The target is an ArsR family transcriptional regulator from Aurantimonas, or possibly one domain of it. Its binding site spans a helical stretch, neighbouring strands and their adjoining loops, and the binder is a 125-residue nanobody.

Target sequence: MSDNPDLRNLGLTPTRIFLMHRLNEGPEEDCVGLEMNEMTGRELHTADYLTGAKLAEVVPGWRMTFWYRLTPRGREMMQVLSALGL

Starting binder: QVQLQESGGGLVQAGGSLRLSCAASGRISGIFYMGWYRQAPGKEREFVATITLSGVTLYADSVKGRFTISRDNAKNTVYLQMNSLKPEDTAVYYCAAIAMLEGDDMDTPDYKAYWGQGTQVTVSS

The two are predicted to dock like this:
Amino acid sequence: MSDNPDLRNLGLTPTRIFLMHRLNEGPEEDCVGLEMNEMTGRELHTADYLTGAKLAEVVPGWRMTFWYRLTPRGREMMQVLSALGL
Amino acid sequence: QVQLQESGGGLVQAGGSLRLSCAASGRISGIFYMGWYRQAPGKEREFVATITLSGVTLYADSVKGRFTISRDNAKNTVYLQMNSLKPEDTAVYYCAAIAMLEGDDMDTPDYKAYWGQGTQVTVSS
Repeated sequence: MSDNPDLRNLGLTPTRIFLMHRLNEGPEEDCVGLEMNEMTGRELHTADYLTGAKLAEVVPGWRMTFWYRLTPRGREMMQVLSALGL
Repeated sequence: QVQLQESGGGLVQAGGSLRLSCAASGRISGIFYMGWYRQAPGKEREFVATITLSGVTLYADSVKGRFTISRDNAKNTVYLQMNSLKPEDTAVYYCAAIAMLEGDDMDTPDYKAYWGQGTQVTVSS
């Protein structure tokens, strides 16, 4: 499946969509997401974009650690992506 | 590898202000987070504030509205403007950063956490 120009206008490149799927697959009942130690440096850059776009949020953890999880807006976007087969 | 140098601590009366600075140096390829933690005598180190590479800020509830974190990416420096200081803010303030070094692989979790030596902030009543 090729890139969707409408999604690019929303800032959702394939890499960003992939990370949103990863965040949606974390411990599901609490929407906990991923701890940063489960993420590469490149994924941290992608997550930073999603946080700025308010599709994800960062929550401080114990000491110098952080968790990323989808916001309600991010979960609504996952429904849109699913309808598009993404 | 990465050195963090804090400055700006001191003694101030309640209601006063201080500005902390922390400069990161070394063979750094990127800094994902810079921030501040604090530790009062007999207590555990606690989160104060952090700022991400793109400028997203997070604050502990106890400092929201009084403290402002900012970052100068060109200087690898973070600032903590502390206003309306209270005796409860008395602590050693530690700069912290999560960074990668030159040569580290972006496609692995090669980044590390680094800490400064701390700077004392004392707020007298």

Every structure and outcome here comes from a model's prediction, not from an experiment. Residues are numbered sequentially along each chain, not by an antibody scheme.

At the start, the binder's CDR3 loop lies along target Met36 to His45, and CDR2 meets target Asp48, Thr51, Val58 and Phe66. CDR1 touches both helix and strand, while the framework covers target Pro60, Arg63 and Met64. Each step makes one edit to the parent sequence, meaning the best binder so far, and only an edit that improves on it is carried forward.

The first step is Leu53→Val in CDR2, and its predicted affinity seems the same as that of the parent sequence. Leucine only grazes target His45 and Asp48, and valine grazes Asp48 alone, while binder Leu58 picks up a contact with target Pro60. So peripheral a side chain probably has little to lose by shrinking.

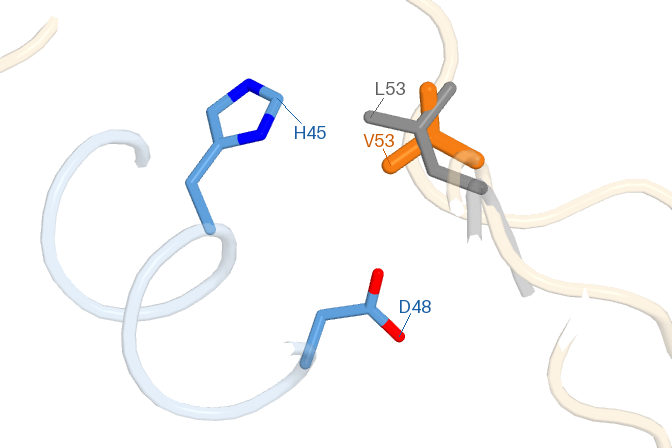
Leu53→Val is shown with the old side chain in gray, the new one in orange, and target His45 and Asp48 in blue. Here and below, any dashes link polar atoms that lie close in one sampled model; some don't hold up in repeat predictions, and the text doesn't count them.

If Met106→Gln in CDR3 is tested, it is expected to come out behind the parent sequence. Methionine rests against target Gly41, Arg42 and His45, and its backbone hydrogen-bonds to the backbones of the first two. The variant cannot be placed reliably, so it is only an inference that a polar amide suits this surface less than a nonpolar chain does.

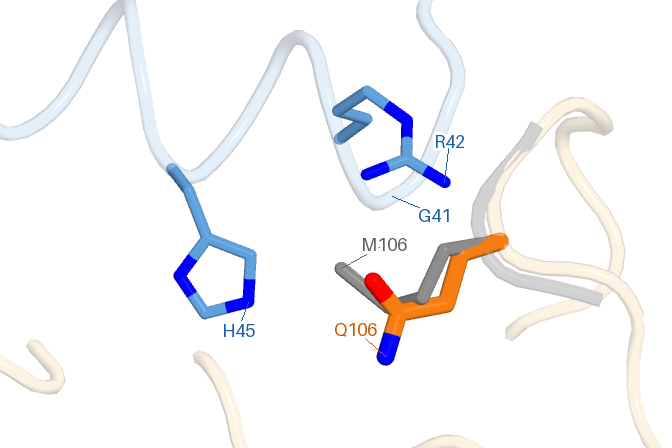
Met106→Gln is shown beside target Gly41, Arg42 and His45.

Introduced into CDR3, Asp107→Leu compromises the predicted affinity. Aspartate forms a salt bridge with target Arg42, whereas the leucine variant has no dependable modelled structure. The edit removes both charge and polarity and adds a greasy group, and this step alone cannot say which change matters.

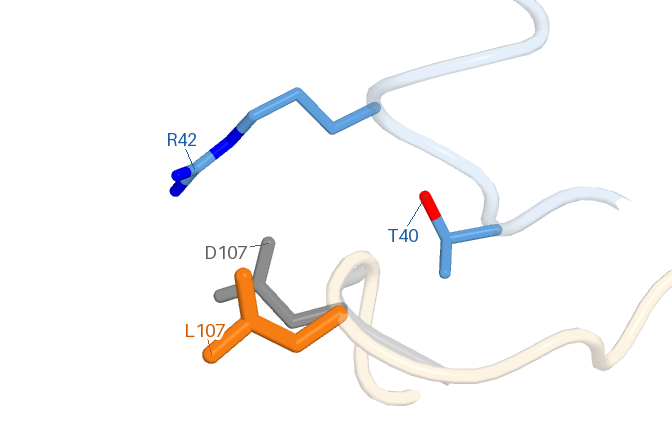
Asp107→Leu appears with target Thr40 and Arg42.

If the binder takes on Tyr111→Met in CDR3, its engagement with the target is predicted to be impaired. Tyrosine hydrogen-bonds to the backbone of target Met36 and Met39 and lies against Met36, Thr40, Gly41 and Leu44. Methionine has no comparable hydrogen-bond donor, which may explain the loss, although the variant's geometry is too uncertain to confirm it.

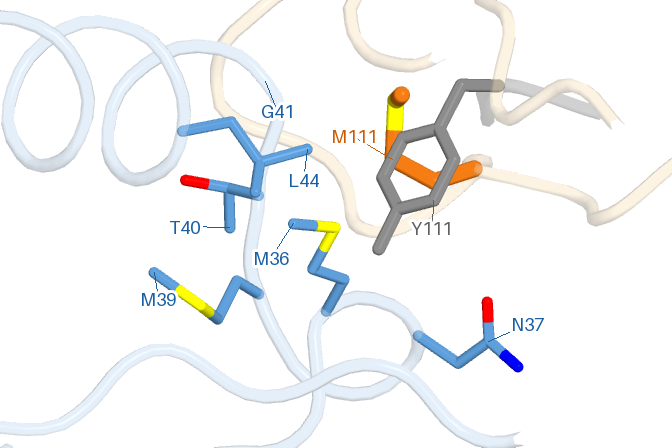
Tyr111→Met is drawn among target Met36, Met39, Thr40, Gly41 and Leu44.

With Tyr111→Arg at the same position, the computed affinity appears to match that of the parent sequence. Arginine merely brushes target Asn37, and binder Thr108 loses its backbone bond to target Gly41. Binder Ala96 and Ile98 also leave target Met64.

In exchange, binder Arg45 reaches Met64, binder Tyr37 meets target Phe66, and the backbone of binder Ala113 bonds to target Asn37. These gains may offset the losses, so a tie can conceal a rearranged interface. Tyrosine stays.

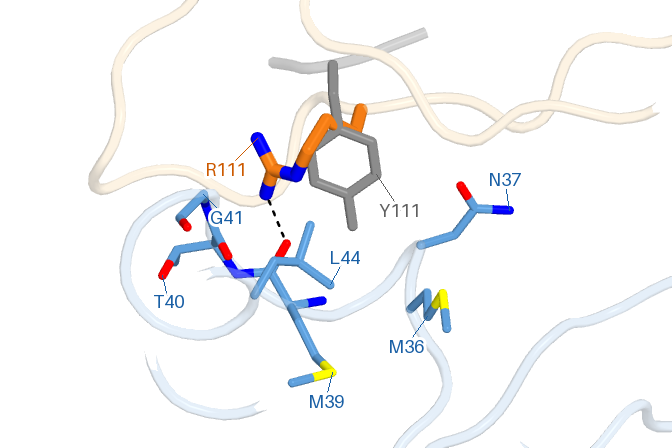
Tyr111→Arg is drawn among target Met36, Asn37, Met39 and Gly41.

Pro109→Lys, also in CDR3, should come out ahead of the parent sequence, according to the prediction. Proline only skims target Asn37, Met39 and Thr40. Lysine lies along target Asn37, Glu38 and Met39 and hydrogen-bonds to the backbone of Asn37. Its length and ability to donate hydrogen bonds probably engage a surface that proline leaves unused. Lys109 is carried forward.

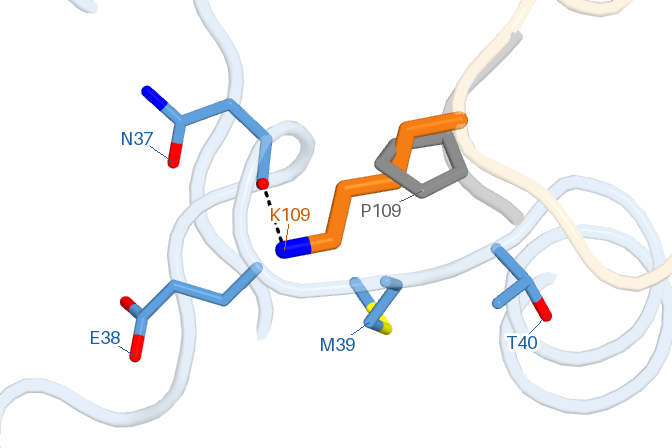
Pro109→Lys is shown with target Asn37, Glu38, Met39 and Thr40.

Placed in CDR1, Phe32→Ile lowers the modelled affinity. The phenyl ring covers target Gly41, Leu44 and His45, but isoleucine reaches only Leu44, and binder Met106 loses its packing against Gly41. Glycine leaves a shallow patch on a helix, which a broad ring plausibly fills better than a short, branched chain.

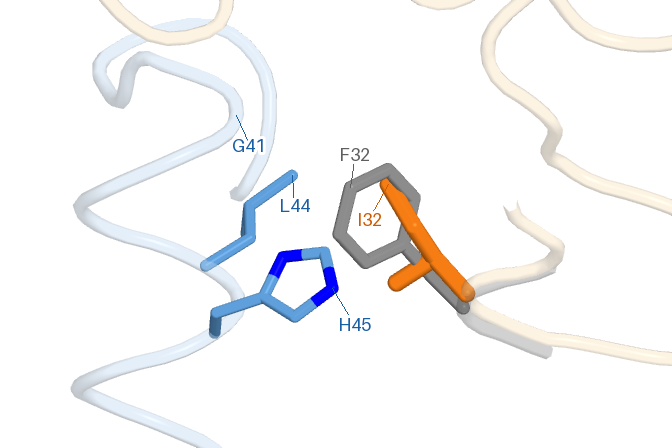
Phe32→Ile appears beside target Gly41, Leu44 and His45.

If CDR2 takes on Thr52→Asn, binding is expected to be enhanced. In the current parent sequence, threonine makes only glancing contact with target Asp48 and Val58. Asparagine sits against Asp48 and hydrogen-bonds to both it and target Thr51, suggesting that the longer amide suits this polar patch.

Binder Ser54 gives up its hydrogen bonds to Asp48, and binder Tyr33 shifts its packing from target Val58 to Tyr68. Target Arg63 gains a contact with binder Trp115, but also a like-charged neighbour in binder Arg45. Asn52 joins the parent sequence.

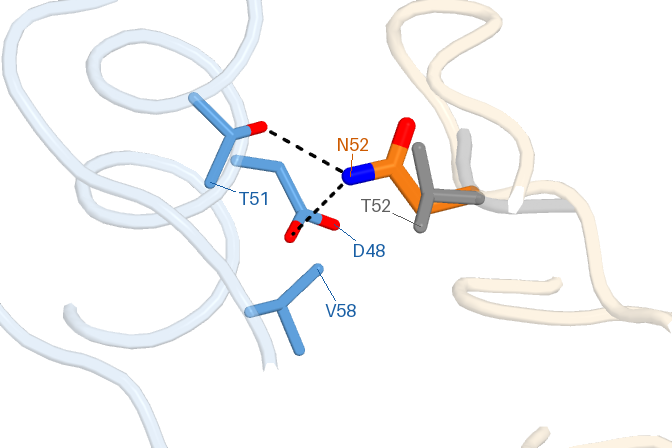
Thr52→Asn is shown with target Asp48, Thr51 and Val58.

The Tyr33→Gln variant in CDR1 has a higher predicted affinity than the parent sequence. Tyrosine contacts target Met36, Phe66 and Tyr68 and hydrogen-bonds to Tyr68. Glutamine keeps just the Phe66 contact and that hydrogen bond, so the contacts do not explain the gain. Perhaps a slimmer, more flexible side chain makes the bond with less strain. Gln33 is kept.

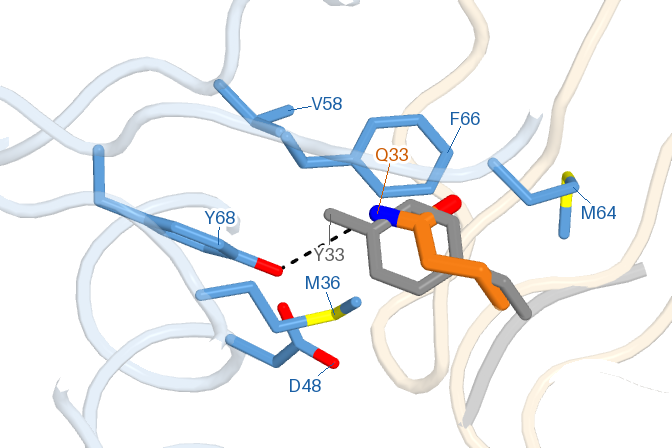
Tyr33→Gln is drawn with target Met36, Phe66 and Tyr68.

On testing, Ile98→Val in CDR3 would be expected to finish level with the parent sequence. Both side chains nestle against target Met36 and Met64. Isoleucine's extra carbon apparently adds little, but removing it brings no benefit, so Ile98 remains.

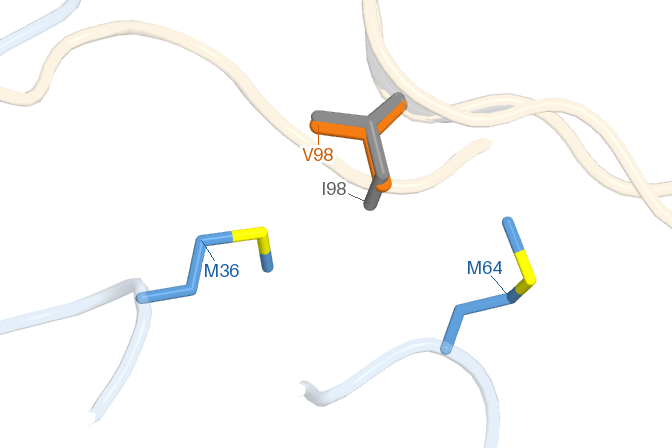
Ile98→Val appears with target Met36 and Met64.

Introduced into the binder, Asp107→Glu conserves the computed affinity. Either acid leans on target Arg42 and forms a salt bridge with it. The flexible arginine presumably accommodates the extra length.

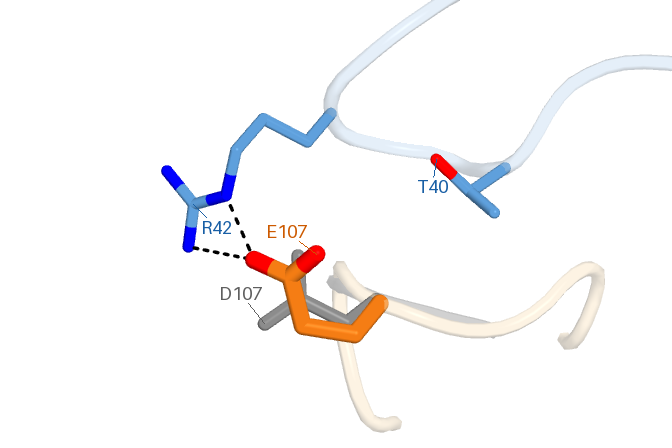
Asp107→Glu is shown beside target Thr40 and Arg42.

If the binder adopts Met106→Leu, its predicted engagement is preserved. Leucine reproduces methionine's packing and backbone hydrogen bonds with target Gly41 and Arg42. Set beside the glutamine result, this suggests that a nonpolar side chain helps seat the loop, even though the hydrogen bonds belong to the backbone.

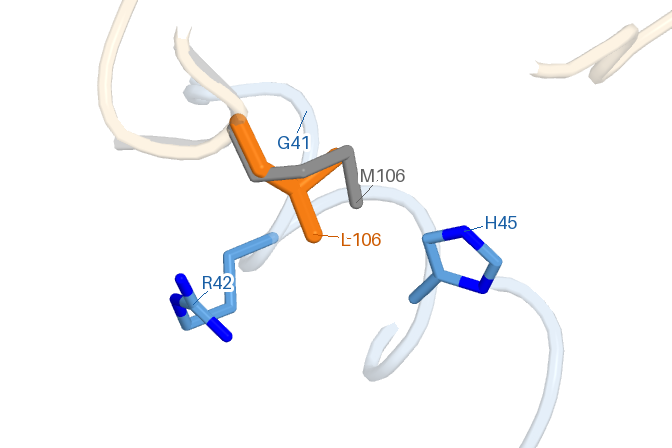
Met106→Leu is drawn with target Gly41, Arg42 and His45.

For Met34→Ile in CDR1, the modelled affinity seems lower than that of the parent sequence. Methionine hardly touches target Met64, and isoleucine makes no lasting target contact, yet the neighbouring binder Gln33 loses its hydrogen bond to target Tyr68. Position 34 usually faces into a nanobody's core, so branching there may displace the loop.

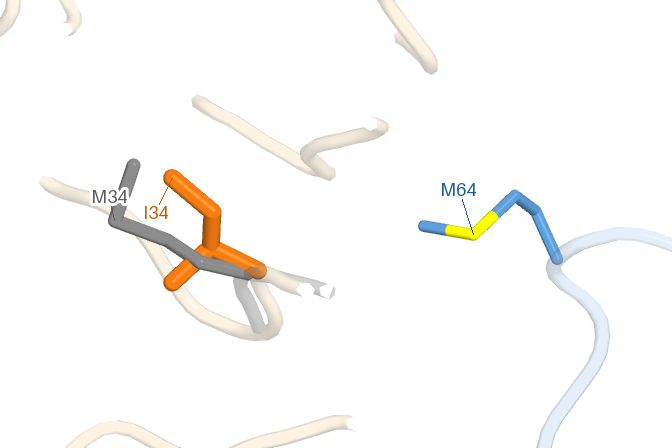
Met34→Ile appears with target Met64.

If Thr50→Trp in CDR2 is tested, it is predicted to fall behind the parent sequence. Threonine touches target Phe66, and tryptophan adds target Val58. New contacts also link binder Gln33, Phe47 and Tyr111 to target Asp48, Phe66 and Met39, respectively.

However, Gln33 comes off Phe66, and binder Tyr37 loses both its contact with target Arg63 and its hydrogen bond to the backbone of target Met64. The bulky ring probably pushes its neighbours out of more useful positions.

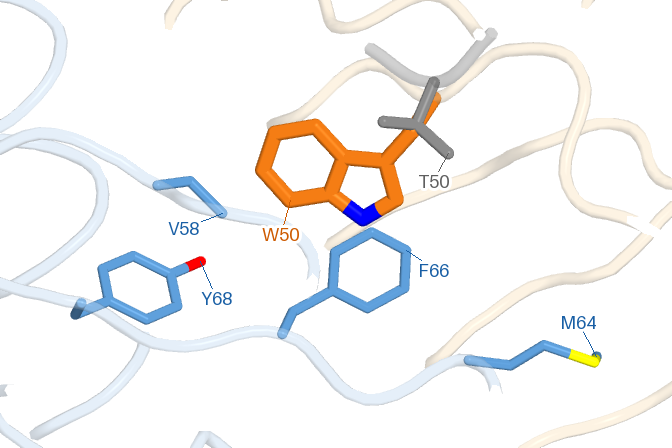
Thr50→Trp is shown among target Val58, Met64, Phe66 and Tyr68.

Brought into CDR3, Asp107→Gln leaves the predicted affinity about the same. The salt bridge disappears, and glutamine only brushes target Thr40 and Arg42. Since glutamate and glutamine are tolerated and leucine is not, polarity seems to matter more here than charge.

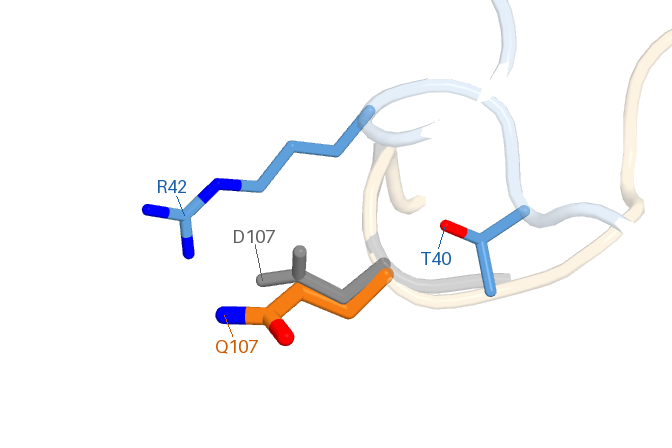
Asp107→Gln is drawn beside target Thr40 and Arg42.

If the binder takes on Asn52→Phe, its engagement is predicted to be severely impaired. The ring trades asparagine's hydrogen bonds to target Asp48 and Thr51 for packing against target Val58 and Phe66. Binder Ser54 gains bonds to Asp48, but binder Gln33 loses its bond to target Tyr68, and binder Tyr37 loses its hold on target Arg63 and the Met64 backbone. Added hydrophobic contact apparently cannot repay the disruption of this polar network.

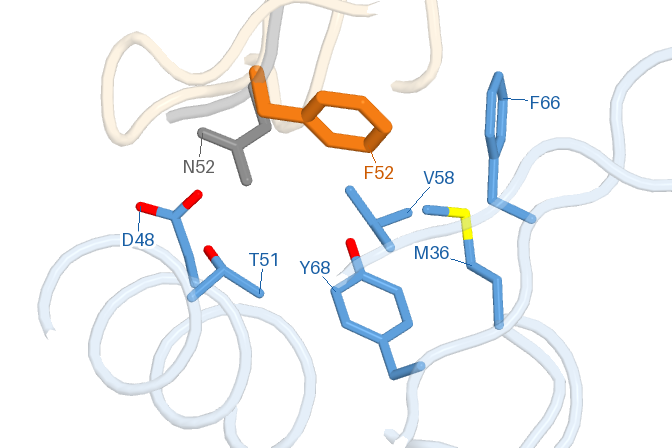
Asn52→Phe appears with target Asp48, Thr51, Val58, Phe66 and Tyr68.

The best design overall combines Pro109→Lys, Thr52→Asn and Tyr33→Gln. It is predicted to bind far better than the starting binder, although its modelled interface carries only moderate confidence.

Final binder: QVQLQESGGGLVQAGGSLRLSCAASGRISGIFQMGWYRQAPGKEREFVATINLSGVTLYADSVKGRFTISRDNAKNTVYLQMNSLKPEDTAVYYCAAIAMLEGDDMDTKDYKAYWGQGTQVTVSS

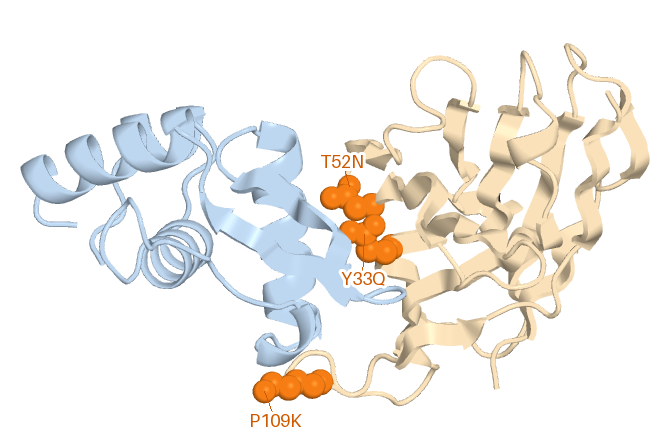
The whole final complex is shown with the target in pale blue, the binder in pale orange, and the side chains that differ from the start as orange spheres.

Against this target, the predictions favor hydrogen-bonding side chains with suitable reach: binder Asn52 for target Asp48 and Thr51, binder Gln33 for target Tyr68, and binder Lys109 for the backbone of target Asn37. Around target Gly41, they favor a binder with an aromatic ring at 32, methionine or leucine at 106, and a polar residue at 107. Tyrosine suits position 111, where arginine ties through different contacts, and positions 53 and 98 tolerate valine.

The predictions disfavor large aromatic side chains at binder positions 50 and 52, isoleucine at 32 or 34, glutamine at 106, leucine at 107 and methionine at 111. Near the target's strands, they reward an intact hydrogen-bond network over extra bulk.